# Fitting a nanobody to a DUF295 domain-containing protein

A surface that mixes greasy and charged side chains poses a chemical problem: a binder must cover nonpolar carbon without stranding polar groups away from water. The site considered here, on a DUF295 domain-containing protein from Strongyloidea, is such a surface, built mostly from strands and loops.

Target sequence: MLSPIATVLLVVLVEWTTSSSSSCDPHLLELCPRCCAMLFSNYDCDIKEVLRLKVNGNGVLGAIWDDAPVAAIVRSGCLLELWDFRNQTGSHRSFGLDGYEIYQFDRYGFESVASSARCTCIK

Starting nanobody: QVQLVESGGGLVQAGGSLRLSCAASGYTGSIKFVGWYRQAPGKERELVAGIVISDDSTYYADSVKGRFTISRDNAKNTVYLQMNSLKPEDTAVYYCAALDRLRPGYLYWGQGTQVTVSS

Structure prediction before any mutation:
């Protein structure tokens, strides 16, 4: 007398798309429609630790953000300029208008260097 | 790898005109943007006009809009700034700057040309 074989359905976990908090995404700019750029103190682009720069924003980064930025997202058609001194002098870097929107400042020798900024939208 | 040379600066009376030229040499094929910056004594360097090479989109600062015109001549690798209705406030050193896709994060700069507008 053959016993019925109980089929155990093995539930295979369906692979689902996971959002990675470690990747910067230019769509973060949708959280700030008037922003020209977003500066971050980490390479994960965590919006809890962001400095928002408005169009034609200009000046010092302030005590908390002085020498803090390590990454940026720059709105397409805009140009972010950073200086190591508060009066927009000294070492200078320009990000944008080059087909990229995400910049990690260690790749440009500017990690934790900036003390002043200007952001201008060209398009 | 890219060299920029400005010319056309000088002394002019208020209401006059000047045309600045920025001649590019070296490896210019990856330049995406050319801007004219100016710096008056004791002030920050500011972008006053710019042109996107791919589609000729132009930018002008509010202080120069309607008076300055940026253009380019591809055959000569040259960008021009036509400055009309000049004011004493336009007195500055004018710099040409180029953004190169192969050197992201950096601008190439010319040496600058002086523009002086007397009243």

All structures and outcomes here are computed predictions, and none has been confirmed by experiment. Each round mutates the nanobody, working from the best design so far. Residues are numbered sequentially along each chain, not by an antibody scheme, and CDR1 to CDR3 are the nanobody's variable loops.

## Round 1: K32L + G105K

K32 in CDR1 loses its charge, and G105 in CDR3 gains one. Neither has assignable contacts, because the starting nanobody cannot be placed reliably on the target. By the model, the double mutant is less likely to bind. Its placement is also uncertain, so contacts offer no explanation.

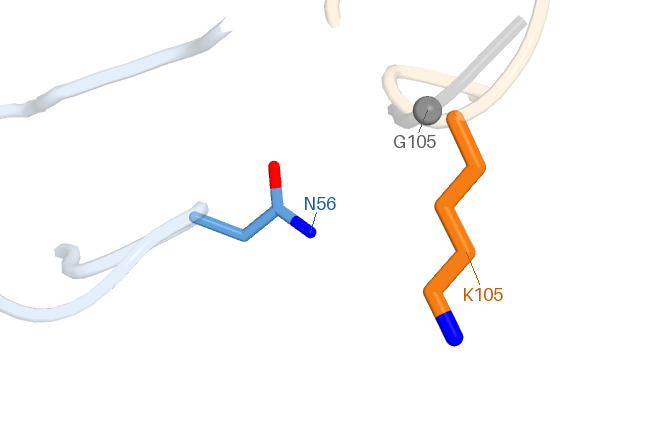
G105K near target N56, with the old binder overlaid on the new pose; close-ups show the old side chain in gray, the new in orange and target residues in blue. Dashes in these pictures mark polar contacts in a single prediction; the text counts only contacts that most of the models share.

## Round 2: Y59G

This mutation strips the aromatic side chain from Y59 in CDR2, whose partners in the starting design are unknown. The model rates binding as less likely. No trustworthy arrangement emerges to show why, and tyrosine stays.

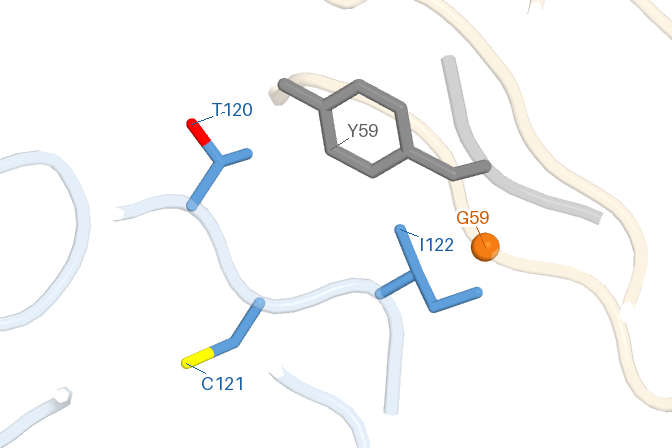
Y59G beside target T120, C121 and I122.

## Round 3: S57R + G105N

Two small residues without defined contacts, S57 in CDR2 and G105, give way to larger polar ones. This pair is predicted to be less likely to bind than the start. The complex remains unresolved, and neither mutation can be blamed alone.

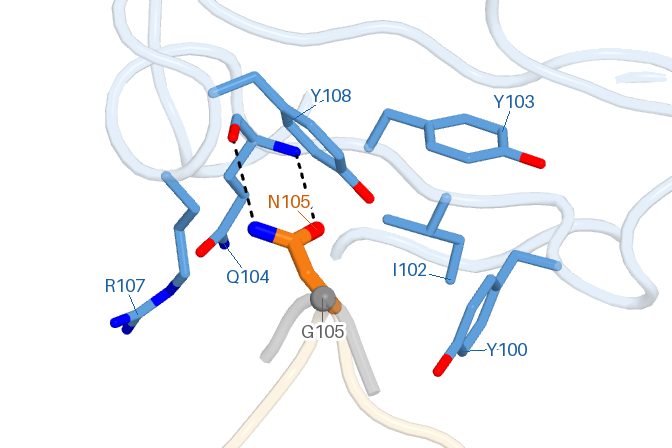
G105N with target Y100, Y103 and Y108, the old binder overlaid on the new pose.

## Round 4: G105R

G105, still without a known partner, now changes alone to a long, positive arginine. Binding becomes less likely, according to the model. The position may dislike bulk, but without a dependable structure that is only a guess.

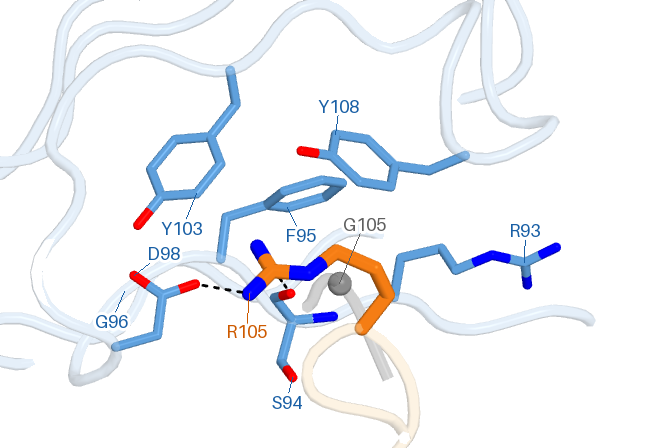
G105R among target R93, S94, F95 and Y108.

## Round 5: R101K + Y106N

In CDR3, R101 trades one positive group for another, while Y106 swaps its ring for an amide. Neither has established contacts. The model finds the variant less likely to bind and cannot settle where it sits, so the starting design stands.

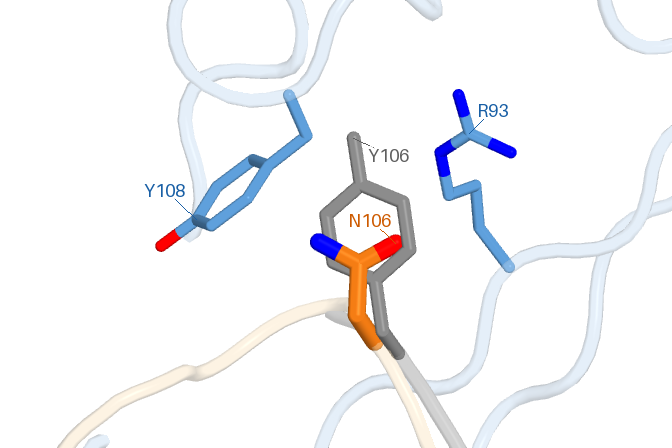
Y106N near target R93 and Y108.

## Round 6: V52L

V52 in CDR2, also without assignable contacts, grows by one carbon. By the model, this nanobody is far more likely to bind. It now takes a well-defined position, with L52 resting against target loop residues L97, I122 and K123. Leucine's extra reach probably lets it fill a nonpolar patch formed by two greasy side chains and the hydrocarbon stem of a lysine. V52L is carried forward.

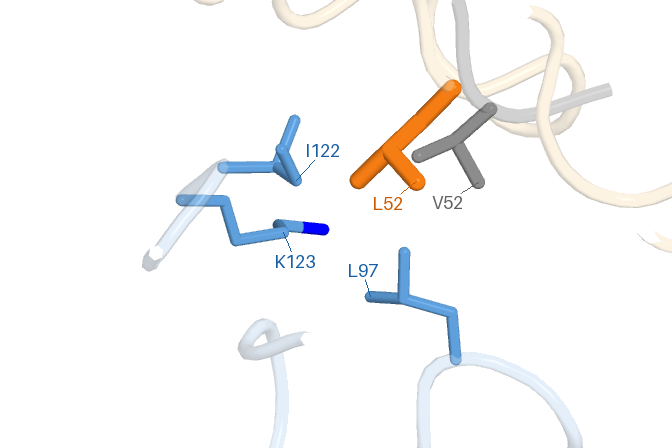
V52L with target L97, I122 and K123.

## Round 7: Y59R

In the best design so far, Y59 lies against target T120 and I122. Replacing it with arginine makes binding far less likely in the prediction, and the nanobody loses its defined placement. A flexible, charged chain is presumably a poor substitute for a ring covering these two branched side chains.

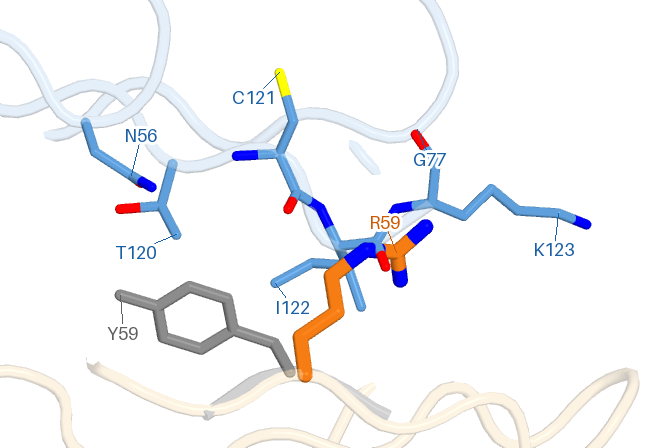
Y59R overlaid on the earlier pose, near target N56, T120 and I122.

## Round 8: S57V + R101G

S57, which grazes target I122 and K123, becomes valine, and R101, which just reaches target D98, becomes glycine. The result is less likely to bind, by the model. V57 settles against target K123, while G101 keeps no consistent contact. Losing a positive charge near the target's aspartate may matter, though this round cannot separate the two mutations.

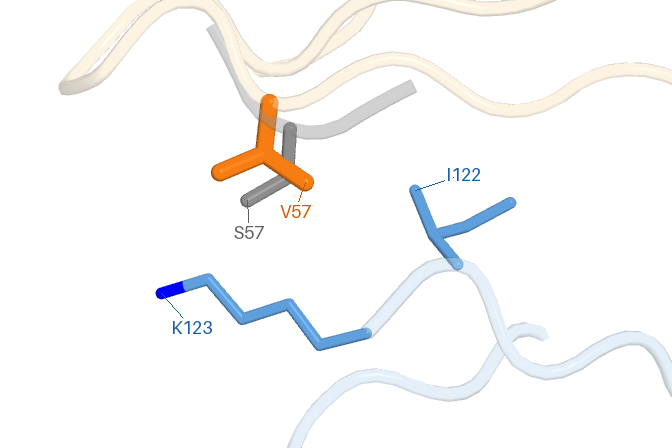
S57V beside target I122 and K123.

## Round 9: Y106H

Y106 both leans on target R93 and hydrogen-bonds to it. With histidine here, the model judges binding less likely. H106 still touches the arginine, but the hydrogen bond is gone, probably because the smaller ring cannot put a polar atom where tyrosine holds its hydroxyl.

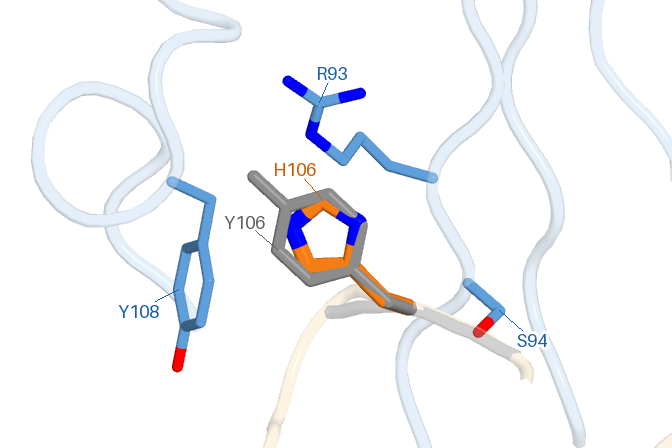
Y106H with target R93, S94 and Y108.

## Round 10: S57N

Asparagine replaces S57, at the fringe of target I122 and K123. The predicted likelihood of binding falls. N57 makes the same glancing contacts, so they do not explain the loss, and serine is retained.

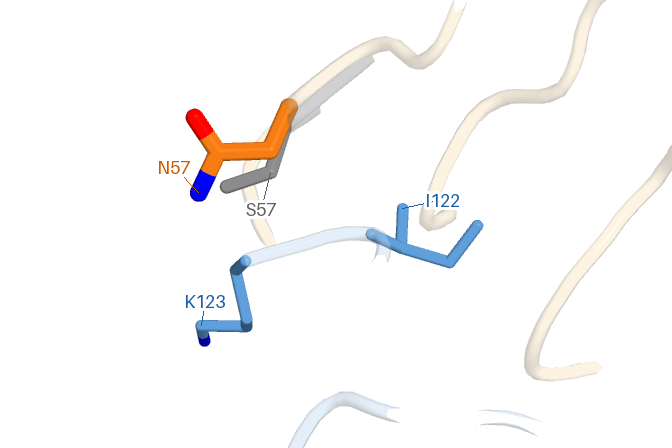
S57N near target I122 and K123.

## Round 11: F33Y

F33 in CDR1, which shares target L97 and I122 with the binder's L52, receives a hydroxyl. The model considers this variant less likely to bind. Y33 keeps both partners and adds target L79, but the binder's framework residue Y37 loses its hydrogen bond and packing with target E81. Accommodating the hydroxyl may shift the nanobody, so that a local gain costs more elsewhere.

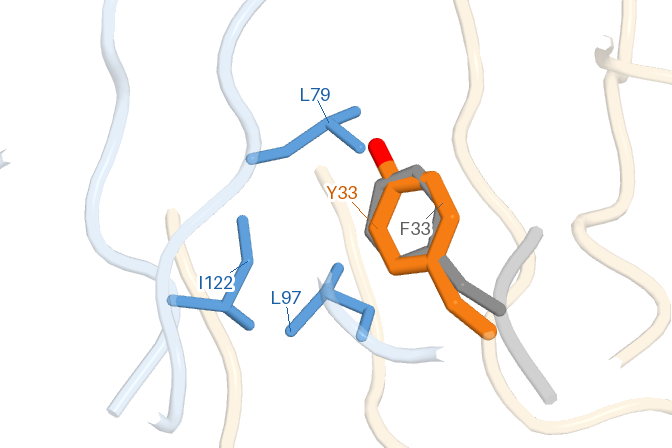
F33Y with target L79, L97 and I122.

## Round 12: R101Y + Y106S

R101, in light contact with target D98, becomes aromatic, while Y106, the partner of target R93, shrinks to serine. Together they leave the nanobody far less likely to bind, by the model, and no reliable complex remains. Serine probably cannot replace tyrosine's packing or reach, in line with round 9, but R101Y may contribute too.

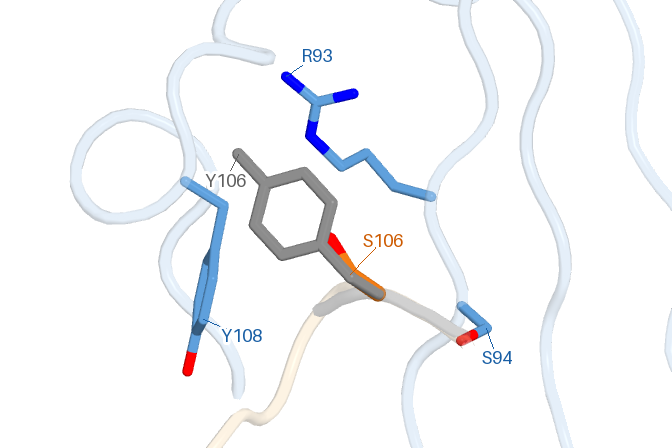
Y106S near target R93, S94 and Y108.

## Round 13: K32N + P104V

K32 only brushes target L97, and P104 in CDR3 sits against target Y108, a helix residue. With asparagine and valine in their places, the model finds binding more likely.

N32 hydrogen-bonds to the backbone of target L97, and V104 contacts target D98, Y100, Y103 and Y108. A short amide plausibly suits the exposed backbone, while a branched nonpolar side chain suits the cluster of tyrosines. Either or both could account for the gain, and both are carried forward.

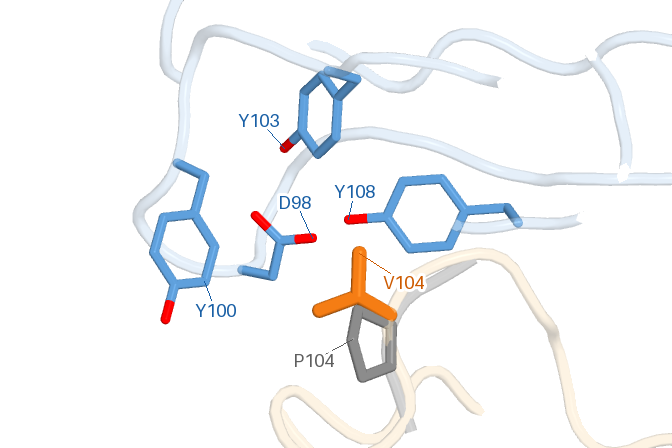
P104V among target D98, Y100, Y103 and Y108.

## Round 14: G105A

G105 now forms a backbone-to-backbone hydrogen bond with S94 in a target strand, and alanine adds a single methyl group. This design is more likely to bind, by the model. A105 preserves the hydrogen bond and gains contacts with target F95 and Y108, suggesting that the methyl fills a small gap beside their rings. The larger residues tried here earlier came before V52L, so they do not establish a size limit. G105A joins the best design so far.

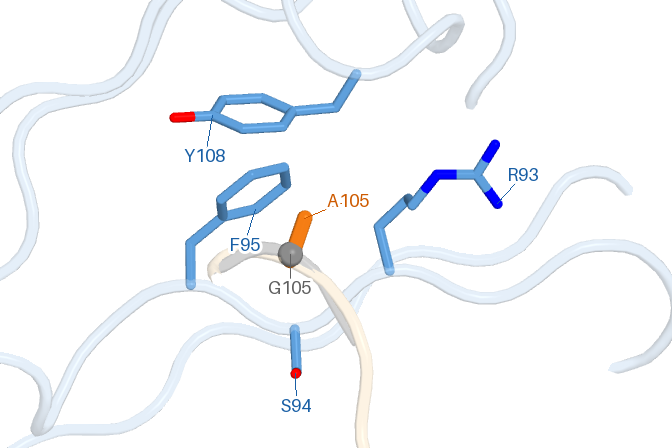
G105A with target R93, S94, F95 and Y108.

## Round 15: F33M

F33, still against target L97 and I122, changes to methionine, which is nonpolar but flexible. Binding is predicted to be far less likely, and the nanobody's position becomes uncertain. Together with F33Y, this suggests that the patch needs the shape of a plain aromatic ring as well as its greasiness.

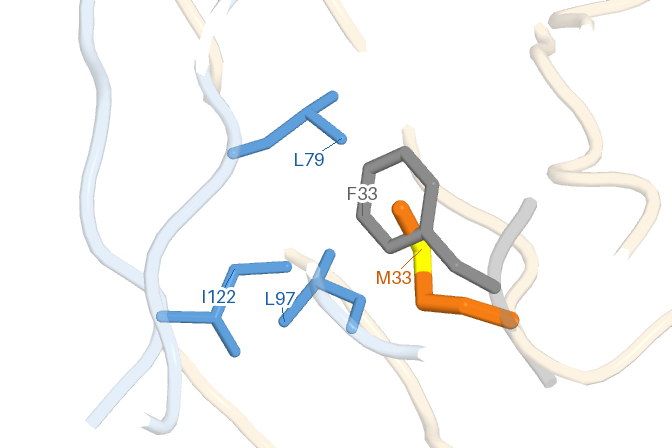
F33M near target L79, L97 and I122.

## Round 16: Y59K

Lysine takes the place of Y59 over target T120 and I122. The model rates the variant far less likely to bind and can no longer place it with confidence. As with arginine, lost ring packing is a plausible cause, perhaps worsened by bringing positive charge toward target K123.

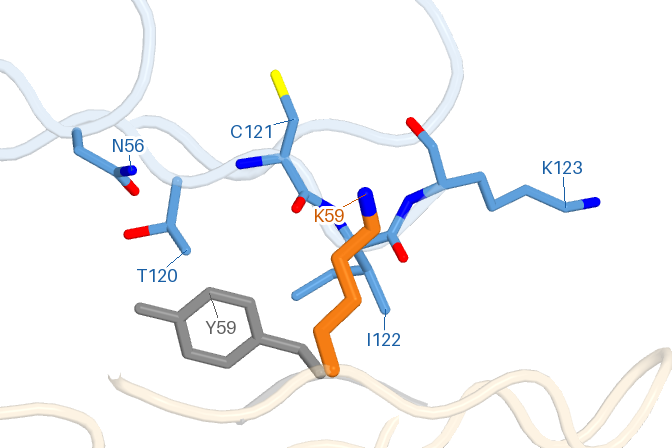
Y59K overlaid on the earlier pose, near target T120, I122 and K123.

## Round 17: Y59N + L107F

Y59, on target T120 and I122, becomes asparagine, and CDR3's L107, on target S94, becomes phenylalanine. The combination is less likely to bind, according to the model.

N59 hydrogen-bonds to the backbone of target C121 and keeps I122, but loses T120. F107 touches target E81 and H92 as well as S94, while the binder's L99 switches from target L97 to L79. The new contacts apparently fail to repay those lost, although neither mutation is tested alone. Both are dropped.

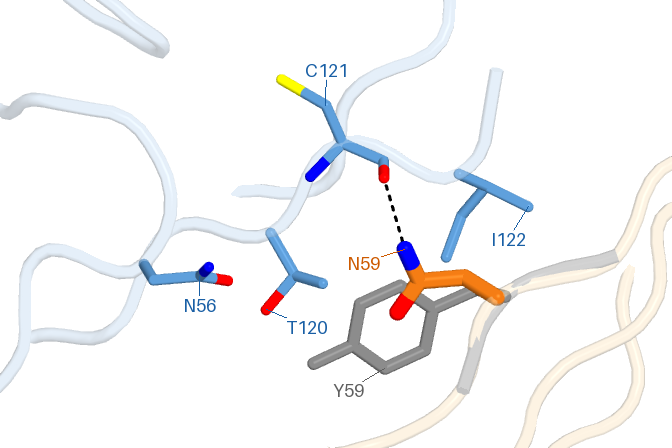
Y59N with target N56, T120, C121 and I122.

## Round 18: V104N

V104, nestled among target Y100, Y103 and Y108, changes to a polar residue of similar size. By the model, binding is less likely. N104 hydrogen-bonds to and rests against target D98 and Y108, but gives up Y100 and Y103. Since an amide must shed water to make such bonds, they probably return less than valine's nonpolar packing.

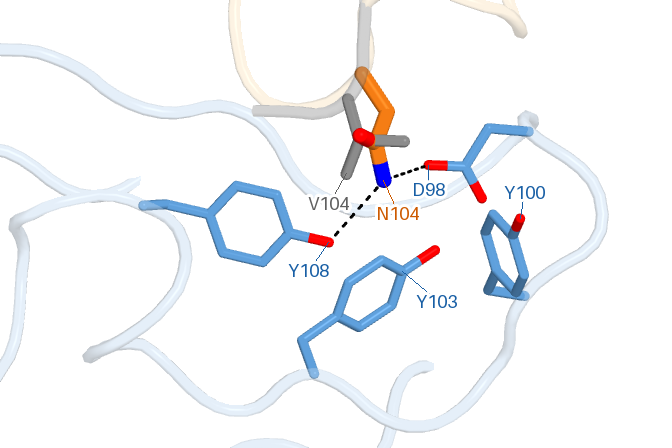
V104N among target D98, Y100, Y103 and Y108.

## The resulting design: K32N + V52L + P104V + G105A

The best design overall carries these four mutations. It has a confidently predicted interface and, by the model, is far more likely to bind than the start.

Final nanobody: QVQLVESGGGLVQAGGSLRLSCAASGYTGSINFVGWYRQAPGKERELVAGILISDDSTYYADSVKGRFTISRDNAKNTVYLQMNSLKPEDTAVYYCAALDRLRVAYLYWGQGTQVTVSS

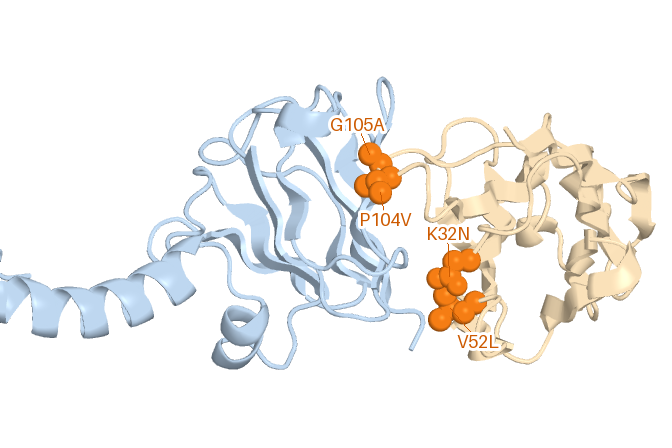
The whole complex, with the target pale blue, the binder pale orange, and the K32N, V52L, P104V and G105A side chains as orange spheres.

## What this target wants from a binder

The predictions favor closely fitted nonpolar side chains on two patches. Around target L97, T120 and I122, the binder does best with leucine at 52, phenylalanine at 33 and tyrosine at 59. At the target's aromatic cluster of F95, Y100, Y103 and Y108, the preference is for compact residues, valine at 104 and alanine at 105.

Polar contacts complete the modelled interface. The binder's N32 and A105 hydrogen-bond to the target backbone, its Y106 and Y37 hydrogen-bond to target R93 and E81 respectively, and its D55 forms a salt bridge with target K123.

The predictions argue against positive charge at binder position 59, a flexible chain or added hydroxyl at 33, an amide at 104, shorter side chains at 106 and larger ones at 57. They favor added contacts mainly when the existing packing and hydrogen bonds survive.